Client: The target is the YtkA-like protein from Paenibacillus: MPNTAWLRLFGLGAMIVLGTWFGLRQFAATSPQFPPVSDFMVEGYRIQVSLYPSPTRALKPGTFTVTLRDAAGRLVSGATGAATISMPQMLCGASPFTLTETEAGRYVGEGIPLMAGSSVADVSMTTGDKSLRVRFPFAAVR

The starting minibinder is: PEEYKRRMFERAAKQQMAAIAETARQLAAALRQPGGSEETRRRIRNLRFLLFNHIENLFYLIYDYKYN

Computed backbone of the complex, before any changes:
């Protein structure tokens, strides 16, 4: 009879190696969880910032969407928007981008994080005589 | 779609090169300080590591753009 015990041991060993590798990938693939949408109240304005995809990828554009409302809950159009991505724990250089109004009160821009990890987008919205600033935390992965 | 990829690549490359230049400037300044303190040595070590990571990211960005 052919020795089938060797084939079973090889198959079991291969399954253990594959299972260990996939398990390590799942553990290593765990990243910080940040909400894809955050709301801020600044000087009576409501600023909602969202990121897609979340998490985003380092060195790739992520889409940031900002919705600006006044104290009455009305959408605010005609604002000027800009943001800067940085990492608070590192001297990794700033990654600035602009926010362009695509419809009344909705501003969209594409930010490129330079490194993977926990990052912050410092969003600045200027409307009339007000300058509104919020910090939106997010994660970028490789 | 190809114009978009090129524009995004140019933005990312410009920003990465600016990060390299700033990190190199800070490293050069740190190297001109009188040595000996542990904080100065740690700062130099960290700046060298950061500079290497920025250069590596620039090469990855170029490779990814050329082959994707």
């Amino acid at each position: 009879m052919p020795n089938t015990a060797w084939l079973r041991l090889f198959g079991l060993g291969a399954m253990i190696v594959l299972g260990t590798w996939f398990g390590l990938r799942q553990f290593a693939a765990t990243s910080p969880q940040f909400p894809p949408v955050s709301d801020f109240m600044v000087e009576g304005y409501r600023i909602q910032v969202s990121l897609y995809p979340s998490p985003t990828r380092a060195l790739k554009p992520g889409t940031f969407t900002v919705t600006l409302r006044d104290a009455a809950g009305r959408l605010v159009s005609g604002a000027t928007g800009a943001a800067t991505i940085s990492m608070p724990q590192m001297l990794c250089g700033a990654s600035p981008f602009t926010l362009t109004e695509t419809e009344a009160g909705r501003y969209v821009g594409e930010g490129i994080p330079l490194m993977a990890g926990s990052s912050v987008a410092d969003v600045s919205m200027t409307t009339g005589d007000k300058s509104l600033r919020v910090r939106f935390p997010f994660a970028a992965v490789r | 779609p190809e114009e978009y990829k090129r524009r995004m690549f140019e933005r990312a490359a410009k920003q990465q090169m600016a990060a390299i230049a700033e990190t190199a400037r800070q490293l050069a300044a740190a190297l001109r300080q009188p040595g000996g303190s542990e904080e100065t040595r740690r700062r130099i070590r960290n700046l060298r590591f950061l500079l290497f990571n920025h250069i590596e990211n620039l090469f990855y960005l170029i490779y990814d753009y050329k082959y994707n």

Consultant: Every structure and binding outcome here is computed; nothing has been measured.

Client: The first step is E22Q+N57D+K66R. Binder E22 and K66 have no steady contacts, while N57 rests on target L59 and hydrogen-bonds to R142 and the L114 backbone. Does this cost us binding?

Consultant: Yes, predicted binding drops sharply, and no reliable pose emerges. Aspartate cannot donate hydrogen bonds as asparagine does, which may matter, but the mutations aren't separated.

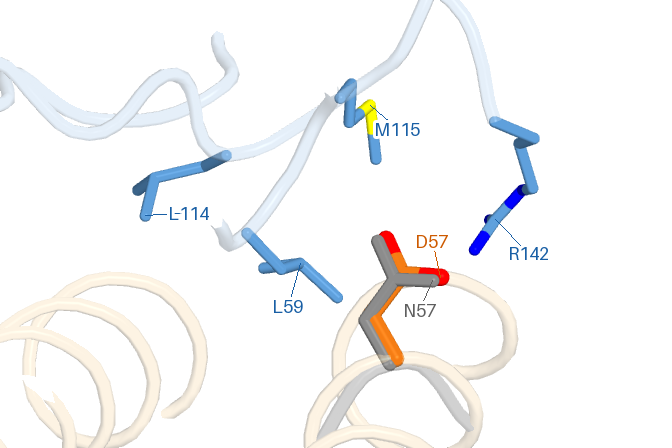
N57D overlaid on the parent's pose near target L59, L114, M115 and R142, with the old side chain gray, the new orange and target residues blue. These views use one predicted model apiece and draw its polar contacts as dashes; only those that persist from model to model count as bonds in the text.

Client: What does K14E+N57D do to the strength of the complex? It pairs the same N57 mutation with one at K14, which has no steady target partner.

Consultant: It greatly weakens the predicted complex, again leaving no trustworthy pose. Suspicion falls on the shared N57D, at least in this background.

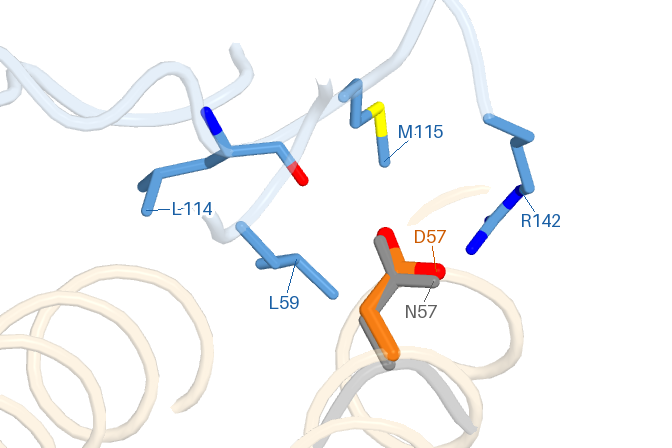
N57D overlaid on the parent's pose beside target L59, L114, M115 and R142.

Client: Binder Q15, on the first helix, lies against target S95 and L114 and hydrogen-bonds to S95 and the P96 backbone. Should Q15L bind worse than the parent?

Consultant: No, it is predicted to bind far better, and becomes the parent. Leucine gives up the hydrogen bonds but keeps the packing. Burying a nonpolar side chain beside target L114 is probably worth more than polar bonds that must compete with water.

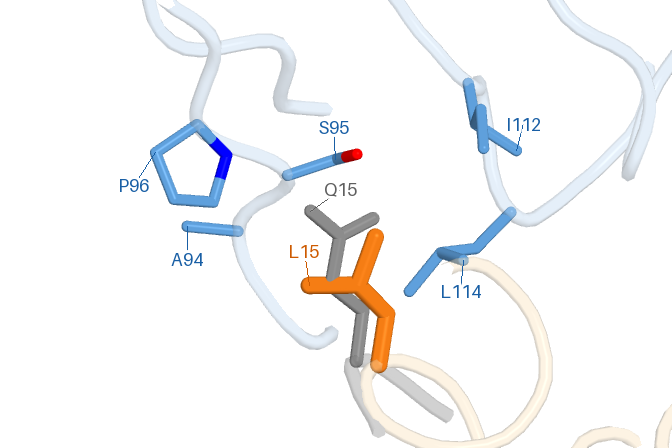
Q15L among target A94, S95, P96, I112 and L114.

Client: Binder Y4 touches and hydrogen-bonds to target E110, and L50 sits on target L91 and C92. After Y4L+L50F, does the binder attach better?

Consultant: No, much less well in the prediction. L4 loses hold of E110, F50 moves to target M90, and binder E22 and T23 now meet target C92. The lost hydrogen bond or the bulkier ring could be responsible.

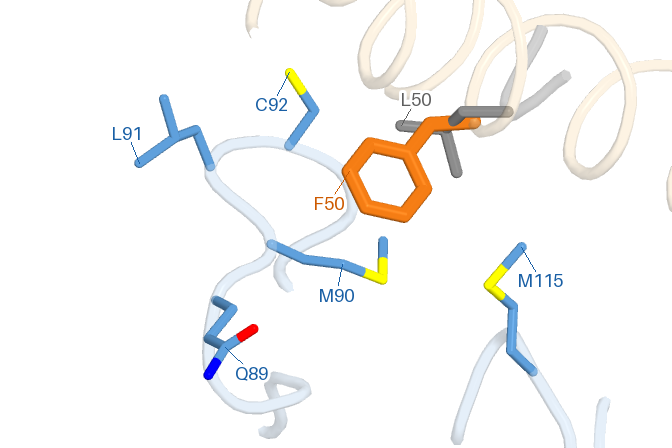
L50F near target M90, L91, C92 and M115.

Client: Does M8F+L50M+N57W cost us anything? M8 touches target P61, L50 meets target L91 and C92, and N57 bonds to target L114 and R142.

Consultant: Yes, predicted binding falls. Yet F8 spreads across target L59, K60, P61 and I112, M50 meets target M90, and W57 covers target A58, L59, M115 and A116. The broader packing may not repay the loss of N57's hydrogen bonds.

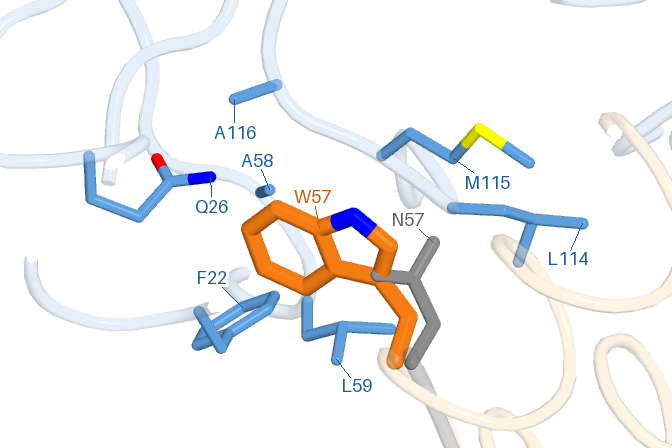
N57W, with the parent overlaid on the new pose, near target A58, L59, M115 and A116.

Client: Binder K66 and Y67 end the second helix, with no lasting target contact. What does K66R+Y67H do to the complex?

Consultant: Nothing notable is predicted, so the parent stays. Neither replacement engages the target, which probably explains it.

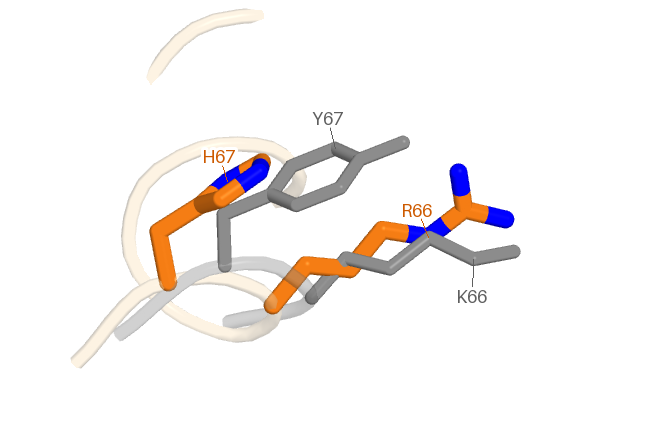
K66R+Y67H, with no target residue close enough to draw.

Client: Should Y4E+M8Q+Q16L bind worse? Y4 bonds to target E110, M8 rests on target P61, and Q16 grazes target L59 and L114.

Consultant: No, it is expected to bind about the same, and isn't kept. E4 puts a like charge near E110, while Q8 and L16 keep their predecessors' contacts. New packing of binder T23 and Q26 against target C92 might offset the repulsion.

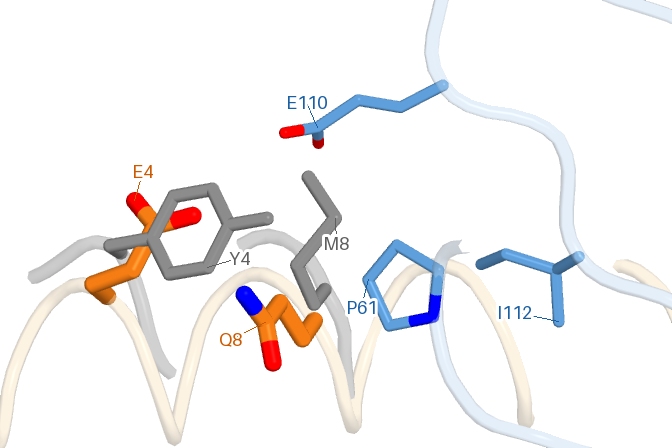
Y4E+M8Q beside target P61, E110 and I112.

Client: Does the binder attach better after Q16Y+L50I+N53F? Q16 skims target L59 and L114, L50 meets target L91 and C92, and N53 leans on target M115.

Consultant: No, predicted attachment is far poorer. There is no dependable pose, so crowding by the two new rings is only a guess.

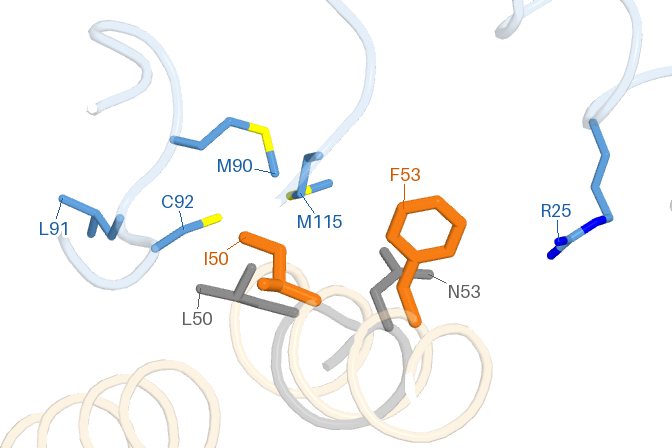
L50I+N53F near target M90, L91, C92 and M115.

Client: Does M8Y+N57V+L61V cost binding? M8 contacts target P61, while L61 and the hydrogen-bonding N57 both touch target L59.

Consultant: Yes, a great deal by prediction, and the binder's placement becomes uncertain. Valines are short and suit helices poorly, so they may undermine the grip on L59, though M8Y could contribute.

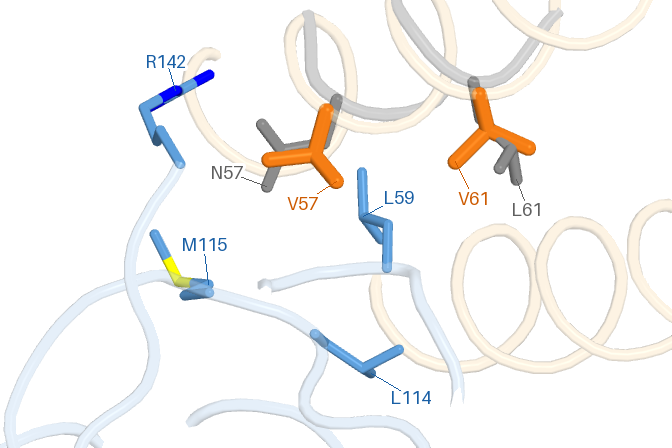
N57V+L61V overlaid on the parent's pose near target L59, L114, M115 and R142.

Client: What does K14E alone do to the complex, given that K14 has no steady contact?

Consultant: Predicted strength hardly changes, and the parent stays. E14 finds no partner either, which points further toward N57D as the trouble in the second step.

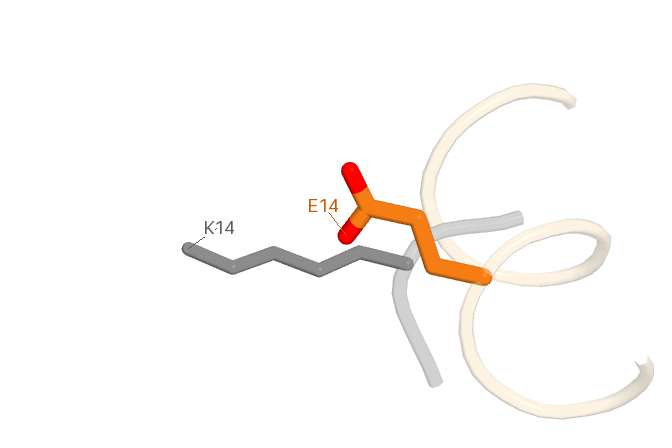
K14E, with no target residue near enough to show.

Client: Should M8L+R48L bind worse? M8 lies on target P61, and R48 has no regular partner across the interface.

Consultant: Yes, it is predicted to be worse than the parent. L8 keeps P61 and adds target I112, binder R11 gains a bond to the target's P96 backbone, and L48 stays unengaged. These contacts don't explain the loss.

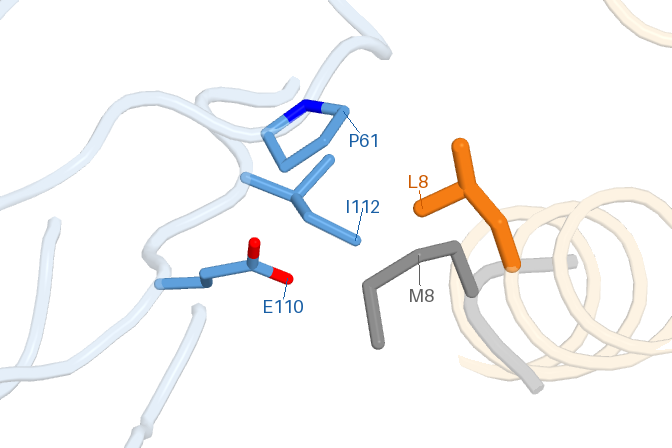
M8L beside target P61, E110 and I112.

Client: Binder R11 bonds to the target's E110 backbone and lies along I112. Q16 brushes target L59 and L114, and binder Y60 has no steady contact. Does R11S+Q16M+Y60F improve attachment?

Consultant: No, modelled attachment is much weaker. M16 settles onto L59 and L114, and F60 onto target R142, but S11 scarcely reaches I112. Losing arginine's reach and backbone bond is a plausible cause.

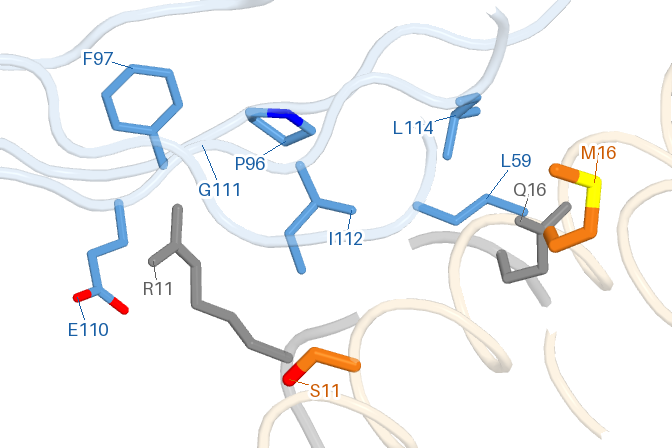
R11S+Q16M among target L59, P96, E110, I112 and L114.

Client: Does E22Q+H54M cost us anything? E22 has no stable contact, and H54 sits against target C92 and M115.

Consultant: No, it gains predicted binding and becomes the parent. Q22 now packs against C92, while M54 only grazes C92 and M115. Binder R11 adds a bond to the target's P96 backbone and Q16 meets target L59, though N57 loses its L59 packing and L114 bond. Removing a charge beside this largely nonpolar loop may help, but neither mutation is isolated.

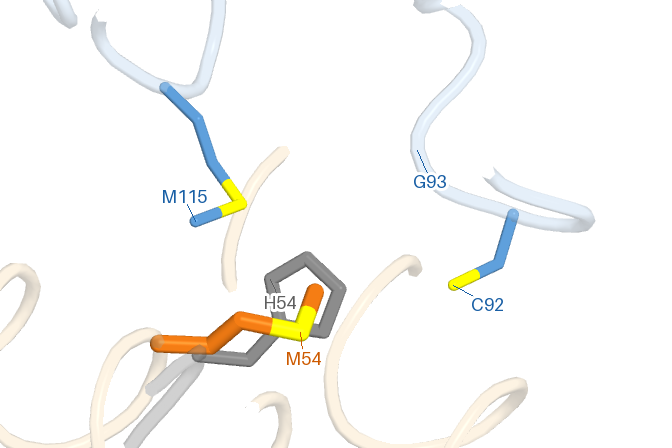
H54M near target C92, G93 and M115.

Client: What does R11M+R43M+L61F do to the complex? R11 bonds to the target backbone at P96 and E110, R43 brushes target L91, and L61 touches target L59.

Consultant: It severely weakens the predicted complex, with no convincing pose. Methionine cannot replace R11's hydrogen bonds, a likely reason, although the other mutations may share the blame.

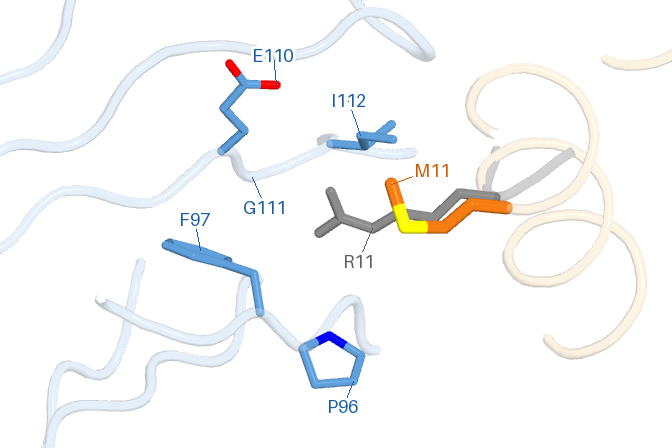
R11M overlaid on the parent's pose near target P96, F97, E110, G111 and I112.

Client: Should L15P+T23S bind worse? L15 nestles against target S95 and L114, and T23 just reaches target C92.

Consultant: Yes, far worse in the prediction, and no clear pose results. Proline probably distorts the first helix while removing leucine's packing.

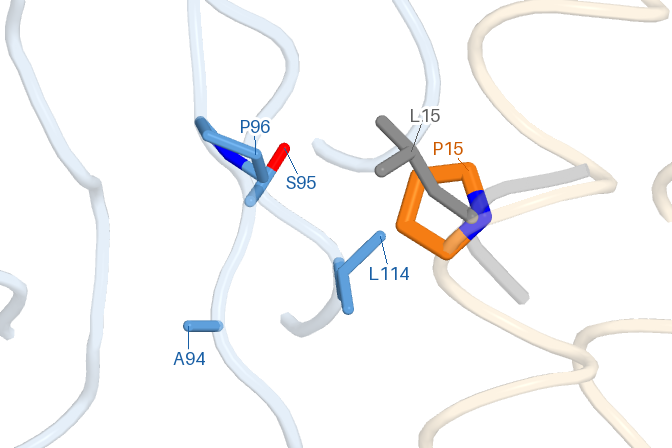
L15P beside target A94, S95, P96 and L114.

Client: Does the binder attach better after A19L+N53G+N57D? The present contacts are all light: A19 with target C92, G93 and L114, N53 with target M115, and N57 with target L59.

Consultant: Yes, it is predicted to attach better, and is carried forward. L19 fills in against C92, G93 and L114, G53 has no steady contact, and D57 forms a salt bridge with target R142. Binder Y4 loses its bond to target E110, and L50 its packing on M115. N57D accompanied large losses earlier, so context seems to matter: added first-helix packing may now hold aspartate where it can pair.

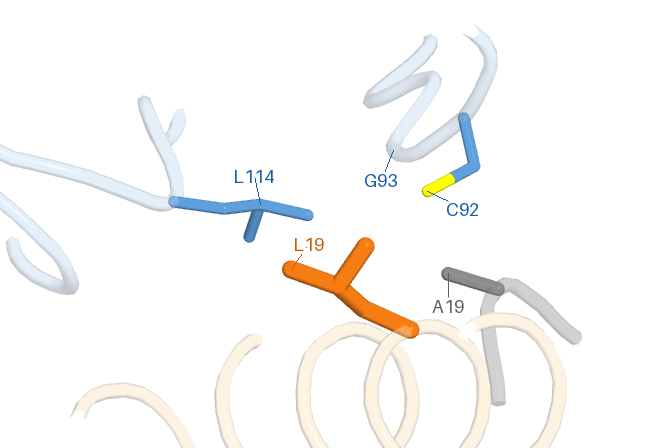
A19L beside target C92, G93 and L114.

Client: Which design is best overall?

Consultant: That one, carrying Q15L+A19L+E22Q+N53G+H54M+N57D. It is predicted to bind far better than the start, with a confidently modelled interface. Its sequence is: PEEYKRRMFERAAKLQMALIAQTARQLAAALRQPGGSEETRRRIRNLRFLLFGMIEDLFYLIYDYKYN

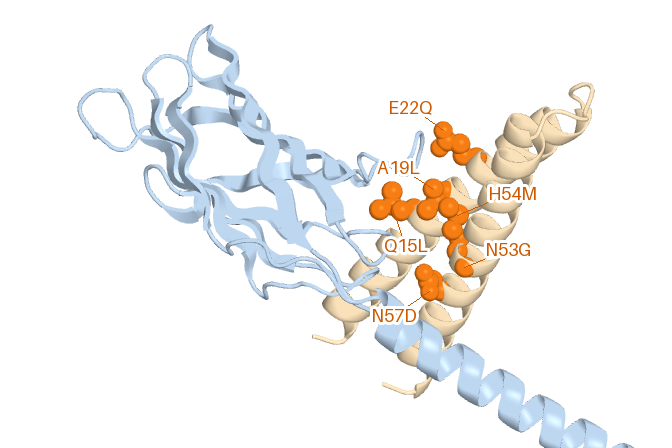
The whole final complex, with the target pale blue, the binder pale orange and side chains that differ from the start as orange spheres.

Client: What does this target want from a binder?

Consultant: The predictions favor nonpolar packing around target L114, from leucines at binder positions 15 and 19, though only Q15L shows its benefit in isolation. They also favor arginine at 11, reaching the target backbone at P96 and E110, and neutral glutamine at 22 against target C92. Binder M8 covers target P61, small A12 fits against target L59 and I112, Q16 and L61 also meet L59, and M54 now rests on target M90.

Aspartate at binder position 57 can pair with target R142, but apparently needs support elsewhere. The predictions argue against proline within the first helix, replacing R11, or adding aromatic bulk merely for more contact, while mutations away from the interface, at binder 14, 66 and 67, offer little.